# Fitting a nanobody to a CdiI immunity protein

The target was a CdiI immunity protein domain-containing protein from Microbacterium hydrocarbonoxydans. The site was a largely helical surface with adjoining loops, mixing hydrophobic and charged side chains. All structures and binding effects described here were computed rather than measured in a laboratory.

Target sequence: MLRALVTWDGDPAQLTRELLSSPPFVRSGLVVLRLQDIDAAIRRFVSGRASAEDLADWAECVHTVEDIDLDDAARDLIAQALFELSTPELFGSMEDISTSLLRRISSS

Starting nanobody: QVQLVESGGGLVQPGRSLRLSCAASGYTISSRSVAWYRQAPGKQRELVASIFLRSLIFYADSVKGRFTISRDNGKNTVYLQMNSLKPEDTAVYYCNVGGKFYWGQGTQVTVSS

The two are predicted to dock like this:
């Protein structure tokens, strides 16, 4: 389910594998990824409910699925957040990435 | 079924150029992430260049200024233009689409005198 993936309601890798193996017409309708979804995912990591690897995996999965669109109002910041979260080795520790992103989300 | 077919690899002398191509089928690349990775013998696969989603372009420091990633949405094809090749660029180059879910079989690039 696209909505469950975006809201991290389940295992992202398993949800993605199911979505990618489904016929496109069965997955009718788009789901929009918004800044609040990014914020919620980061806070799951910050609160200790998810590991750095879990957050990176979530970000990897949500940008993979063709039927997830980005909220136009914040498209550039959402895309940058997904890039940083899914490839943290390029940007630093997940703690630092998360702190920076939460600040950028709050000032947008 | 998603299939990625790389081409354009080969043996070249240092300082020369190659252009890699990756034709995708079963997956539309126009609004999603595309990337080139490489793996040299005895090393881990590393990200060389990517177009993240539509517009965020990344290059590894070792190739910045020499390599250019691009795509032709009409042909559903990803390219890597590799200029000023060095022996250190010798590796199998892999096309990647859809994050880490879809990979090509790789094309060998060898830069040697």
């Amino acid at each position: 389910m696209l909505r469950a993936l975006v809201t991290w309601d389940g295992d992202p890798a398993q949800l993605t594998r199911e979505l990618l193996s489904s016929p496109p017409f069965v997955r009718s309708g788009l789901v929009v990824l918004r800044l609040q979804d990014i914020d919620a995912a980061i806070r799951r990591f910050v609160s200790g409910r998810a590991s750095a690897e879990d957050l990176a995996d979530w970000a990897e999965c949500v940008h993979t699925v063709e039927d997830i669109d980005l909220d136009d109002a914040a498209r550039d910041l959402i895309a940058q957040a997904l890039f940083e979260l899914s490839t943290p080795e390029l940007f630093g520790s997940m703690e630092d990435i998360s702190t920076s992103l939460l600040r950028r989300i709050s000032s947008s | 079924q998603v299939q990625l077919v790389e081409s354009g690899g080969g043996l070249v002398q240092p300082g020369r150029s190659l252009r890699l191509s990756c034709a995708a089928s079963g997956y539309t690349i126009s609004s999603r992430s595309v990337a080139w990775y490489r793996q040299a013998p005895g090393k881990q696969r590393e990200l060389v260049a990517s177009i993240f989603l539509r517009s965020l372009i990344f290059y590894a420091d070792s190739v910045k200024g020499r390599f250019t990633i691009s795509r032709d949405n009409g042909k559903n094809t990803v390219y890597l233009q590799m200029n000023s090749l060095k022996p250190e660029d010798t590796a199998v180059y892999y096309c990647n689409v859809g994050g880490k879910f879809y990979w090509g079989q790789g094309t060998q690039v060898t830069v040697s005198s």

Residues are numbered sequentially along each chain, without an antibody numbering scheme. Mutations always refer to the binder, and each variant was built on and compared with the running best, initially the starting nanobody.

## The CDR loops and the helical face

The outcome of L53R in CDR2 with F101G in CDR3 was a predicted loss of binding. L53 had rested against target H63 and A79, and F101 against target T16, L20, C61 and T64. The variant could not be placed reliably, perhaps because it put a charge at one hydrophobic contact and removed the ring from another.

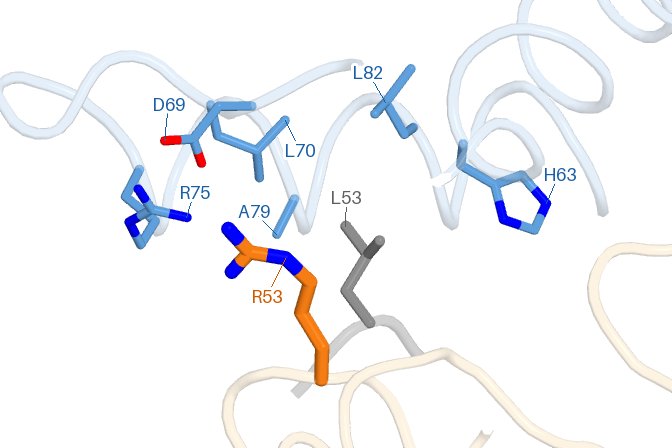
L53R overlaid on the earlier pose near target H63, R75 and A79, with the old side chain gray, the new one orange and target residues blue. In every panel, a dashed line is a polar contact in that particular model; the text counts only contacts that most of the models share.

The I29V variant's predicted affinity was about maintained. Neither side chain at this CDR1 position made lasting contact with the target. Contacts appeared elsewhere, including a hydrogen bond from binder S31 to target E66, but the starting design remained the running best.

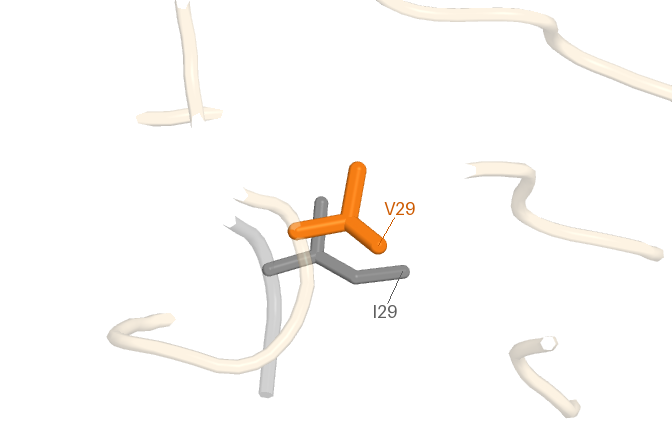
I29V, with no target residue close enough to be drawn.

The effect of F52T and F58L in CDR2 with F101Q in CDR3 was a reduction in predicted binding. F52 had covered target H63, L82 and F83, while F58 lay against target F83 and L90. No dependable pose emerged, plausibly because the replacements offered less hydrophobic surface than the phenylalanines.

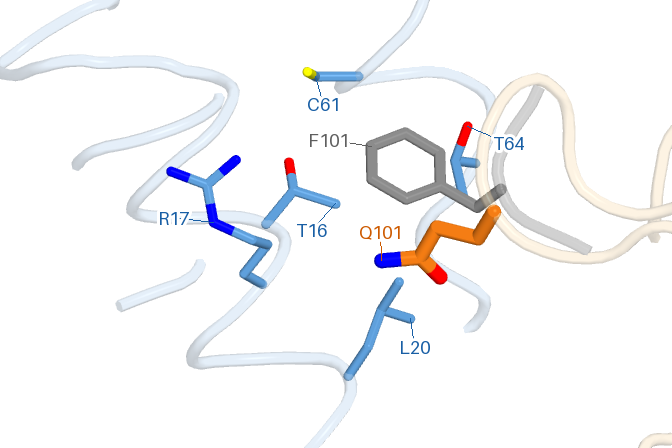
F101Q overlaid on the earlier pose beside target T16, R17, L20, C61 and T64.

For the variant combining Y27N in CDR1 with F52Y, predicted affinity fell. Y27 had hydrogen-bonded to the backbone of target T64 and leaned on target E66. Asparagine may have been too short to do the same, or the added hydroxyl at 52 may have fitted poorly, but the pose was too uncertain to tell.

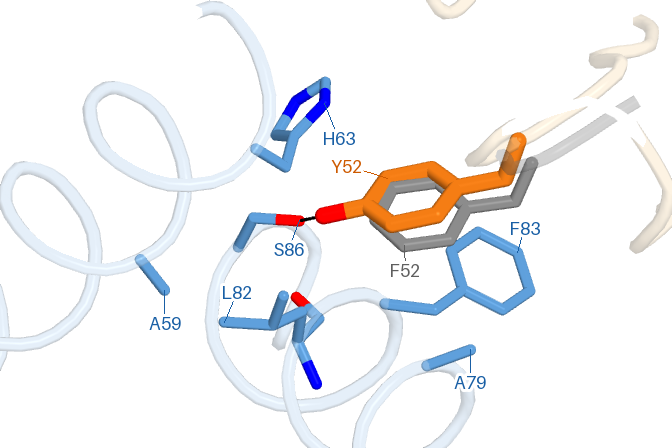
F52Y beside target H63, L82, F83 and S86.

In this model, L53N with F58M appeared to leave the binder worse at binding, with no settled pose. A polar amide probably suited target A79 less well than leucine had, and flexible methionine lacked the flat ring that had met target F83.

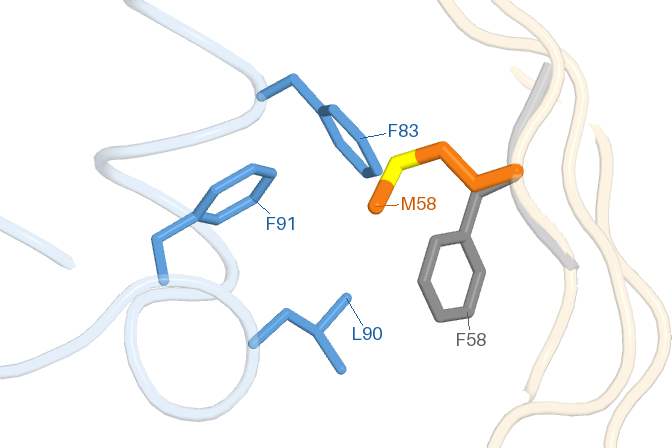
F58M overlaid on the earlier pose near target F83, L90 and F91.

The outcome of S50N and L53Y in CDR2 with K100R in CDR3 was a predicted loss of binding. S50 had only grazed target F83, whereas K100 had lain against target E60 and bonded to it through its own backbone. Every replacement was larger, so crowding was possible, but no reliable complex was available to show it.

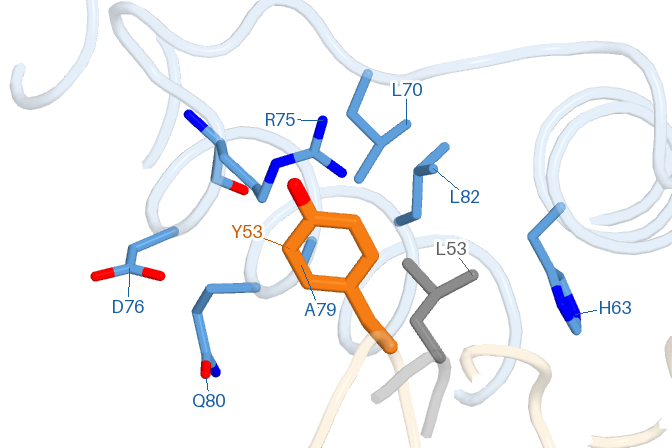
L53Y overlaid on the earlier pose among target H63, L70, A79 and L82.

With S50N and the CDR3 mutation G98A, predicted affinity decreased and the pose was again unresolved. The backbone of G98 had hydrogen-bonded to target T64, an approach that even a methyl group might disturb. S50N, shared with the previous variant, could equally have been responsible.

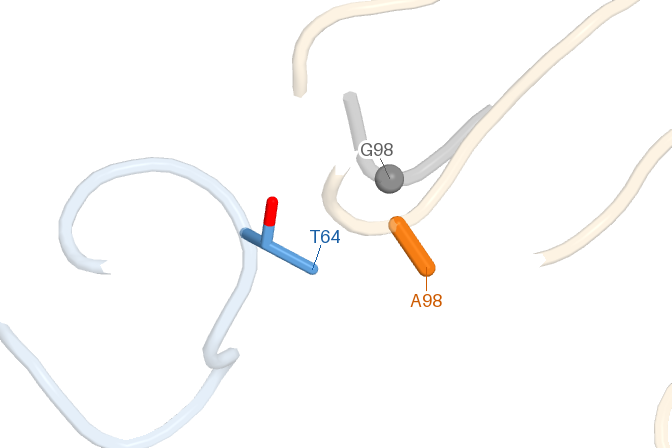
G98A overlaid on the earlier pose beside target T64.

The effect of L56P in CDR2 was a reduction in predicted binding, attributable to this mutation alone. L56 had sat against target A79 and Q80, and the proline variant found no convincing position. Proline has a shorter reach, restricts the backbone and lacks an amide hydrogen, any of which could have unsettled the loop.

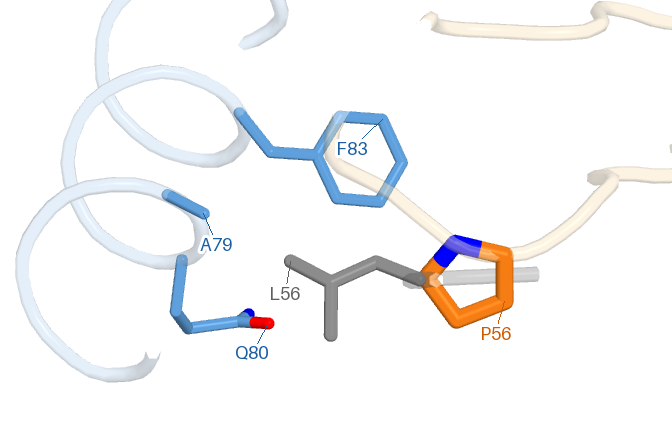
L56P beside target A79, Q80 and F83.

## The surfaces around F83 and E66

For the variant with S31P in CDR1 and F58Y, predicted affinity rose. Y58 kept the contacts with target F83 and L90, and P31 brushed target E66, where serine had made no steady contact. Binder L53 also reached target L82, and binder R54 formed a salt bridge with E66. Proline may have steadied CDR1 while tyrosine preserved the aromatic contact, though neither was tested alone. This became the running best.

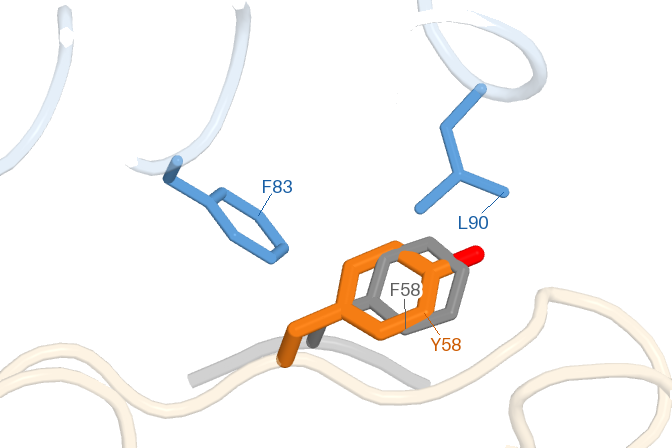
F58Y beside target F83 and L90.

In this model, Y27F, L56Y and the CDR3 mutation G99D appeared to leave the binder far worse at binding, without a trustworthy pose. Y27 by then only skimmed target L20, but L56 fitted against target A79, Q80 and F83, where tyrosine may have been too bulky. G99 had lain near target E60, which could have repelled an aspartate.

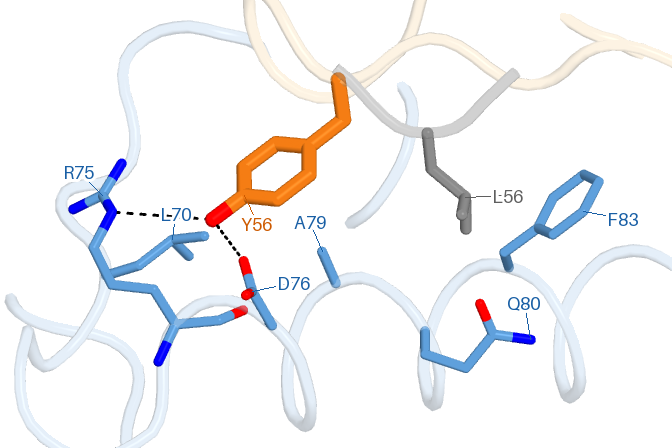
L56Y among target D76, A79, Q80 and F83.

The outcome of F52V with R54N, both in CDR2, was a large predicted loss of binding, and the variant could not be docked with confidence. Valine probably could not span target H63, L82 and F83 as the ring had, and neutral asparagine could not replace the salt bridge to target E66.

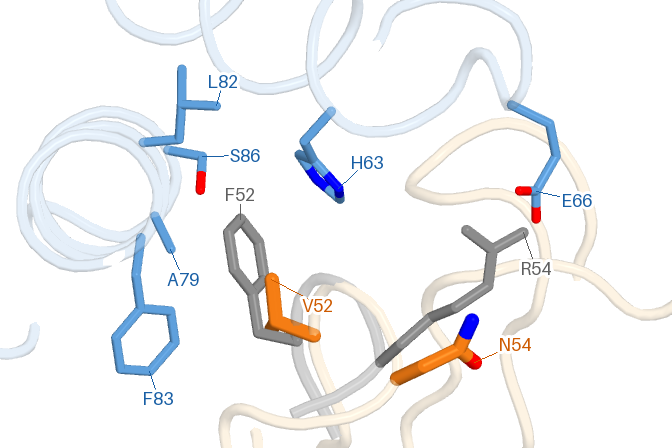
F52V and R54N overlaid on the earlier pose near target H63, E66, L82 and F83.

With L53I, R54F and the CDR3 mutation Y102R, predicted affinity decreased sharply. The mutations reshaped the side chain against target H63, A79 and L82, removed the charge paired with target E66, and put a charge where Y102 had met target L20. Each could have contributed, and no clear pose remained to separate them.

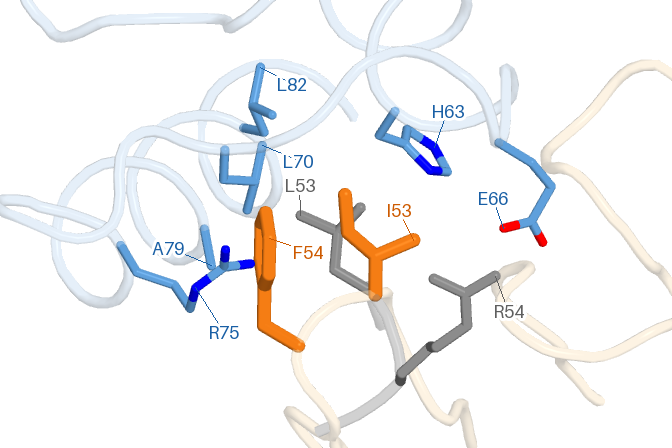
L53I and R54F overlaid on the earlier pose near target H63, E66, A79 and L82.

## The regions around P24 and E60

The effect of Y27H, I29V and G99K was a large improvement in predicted binding. H27 settled against target P24, while V29 still made no steady contact. G99 had only grazed the target, but K99 lay along target E60, bonded to it through its own backbone and hydrogen-bonded to the backbone of target S86. Binder K100 gave up its E60 contacts.

A long, positive side chain plausibly suited this acidic neighbourhood, consistent with the earlier G99D result. I29V had been neutral alone, which pointed to H27 or K99 without distinguishing them. All three mutations were carried into the new running best.

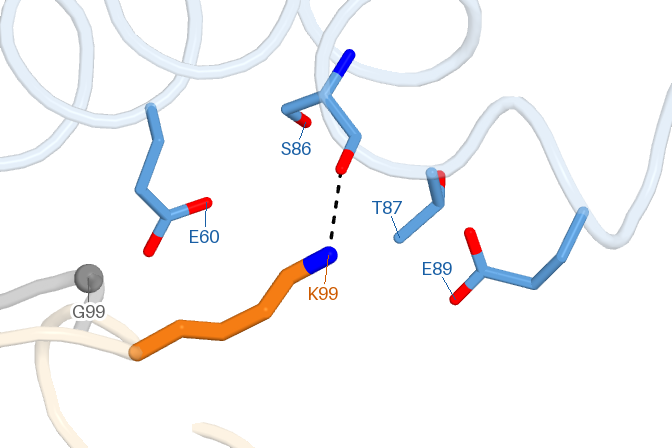
G99K beside target E60, S86, T87 and E89, with the old binder overlaid on the new pose.

For the CDR1 variant T28Y, P31V and R32K, predicted affinity fell. Y28 left target E66 for target P24 and R27, binder H27 lost P24, and V31 made no lasting contact. R32 had hydrogen-bonded to the backbones of target V62, H63, V65 and I68 and formed a salt bridge with E66. K32 still touched E66 but bonded only to V65 and I68. Arginine's broad guanidinium group probably served these backbone oxygens better, and new contacts from binder S30 to E66 did not compensate.

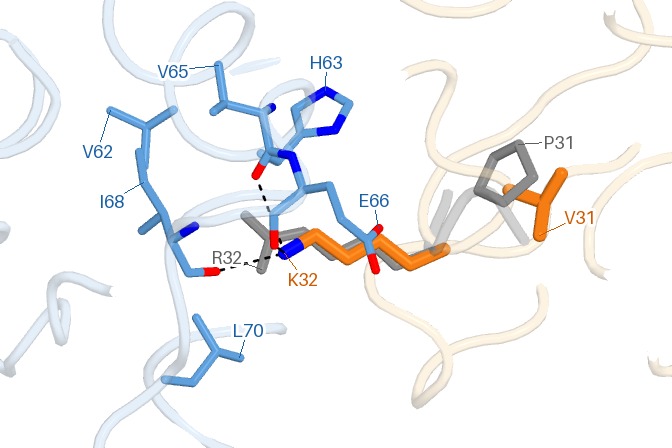
R32K and P31V near target V62, H63, V65, E66 and I68.

In this model, P31G, L53F and K99G appeared to leave the binder far worse at binding, with no credible pose. The glycines removed proline's rigidity and lysine's reach toward target S86. Phenylalanine may also have overfilled the space that L53 occupied among target H63, L70, A79 and L82.

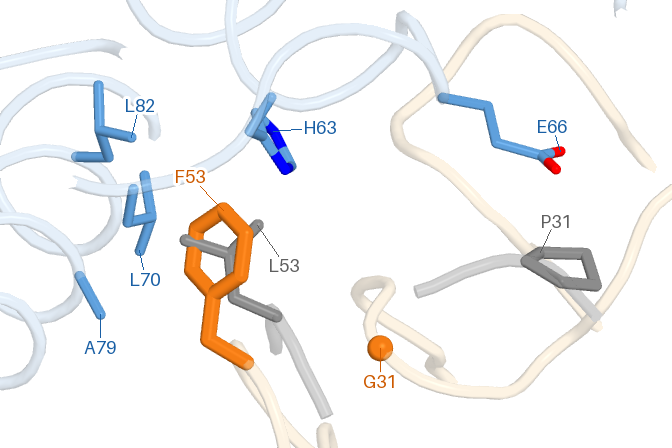
L53F and P31G near target H63, E66, L70, A79 and L82.

## The helix carrying R75 and A79

The outcome of S55V in CDR2 was a predicted gain in binding. Serine had made no steady contact, whereas valine nestled against target R75 and A79. Its methyl groups probably extended the hydrophobic patch, since much of an arginine side chain is hydrocarbon. Although binder R32 lost its bonds to target V62 and H63, this variant became the running best.

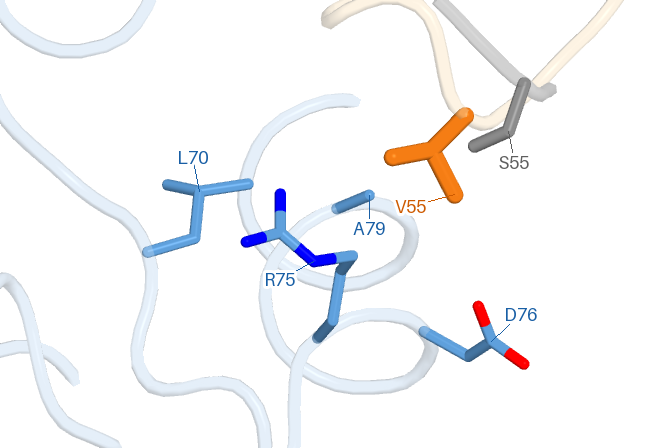
S55V beside target L70, R75, D76 and A79.

With H27Y, L56I and K99G, predicted affinity decreased greatly. I56 kept leucine's contacts with target A79, Q80 and F83, although binder V55 lost target R75. Y27 did not hold target P24, and G99 gave up the bonds to target E60 and S86, with binder K100 returning to E60. The reversions at 27 and 99 were therefore the likelier cause, though L56I could not be excluded.

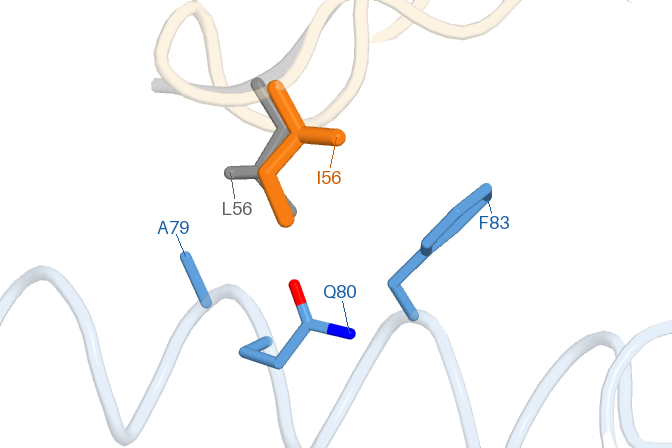
L56I beside target A79, Q80 and F83.

## The interface as a whole

The best design overall was the S55V variant, carrying Y27H, I29V, S31P, S55V, F58Y and G99K. It was predicted to bind far better than the starting nanobody, with a confidently modelled interface.

Final sequence: QVQLVESGGGLVQPGRSLRLSCAASGHTVSPRSVAWYRQAPGKQRELVASIFLRVLIYYADSVKGRFTISRDNGKNTVYLQMNSLKPEDTAVYYCNVGKKFYWGQGTQVTVSS

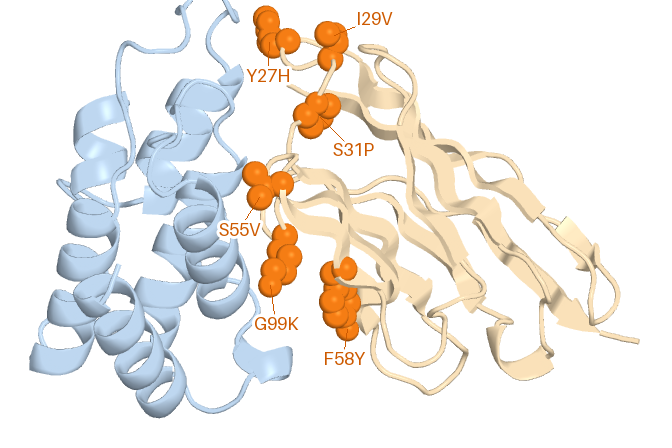
The final complex, with the target pale blue, the binder pale orange and side chains that differ from the start shown as orange spheres.

The predictions favored a hydrophobic CDR2 against the target helix from R75 to F83: phenylalanine at 52, leucine at 53 and 56, valine at 55 and an aromatic ring at 58, supported by framework L47. In CDR3, binder F101 and Y102 covered the area around target L20.

Polar contacts completed the favored interface, with binder R32 at the target's V65 to I68 backbone, S33 at target H63, K99 at target E60 and S86, and K100 paired with target D57. In CDR1, the preferred combination also included H27 against target P24 and proline at 31.

The predictions disfavored proline at 56, as well as variants that replaced F52, L53, R54 or F101, or put aspartate or restored glycine at 99. Only the proline was tested alone, so the other warnings apply to combinations of mutations.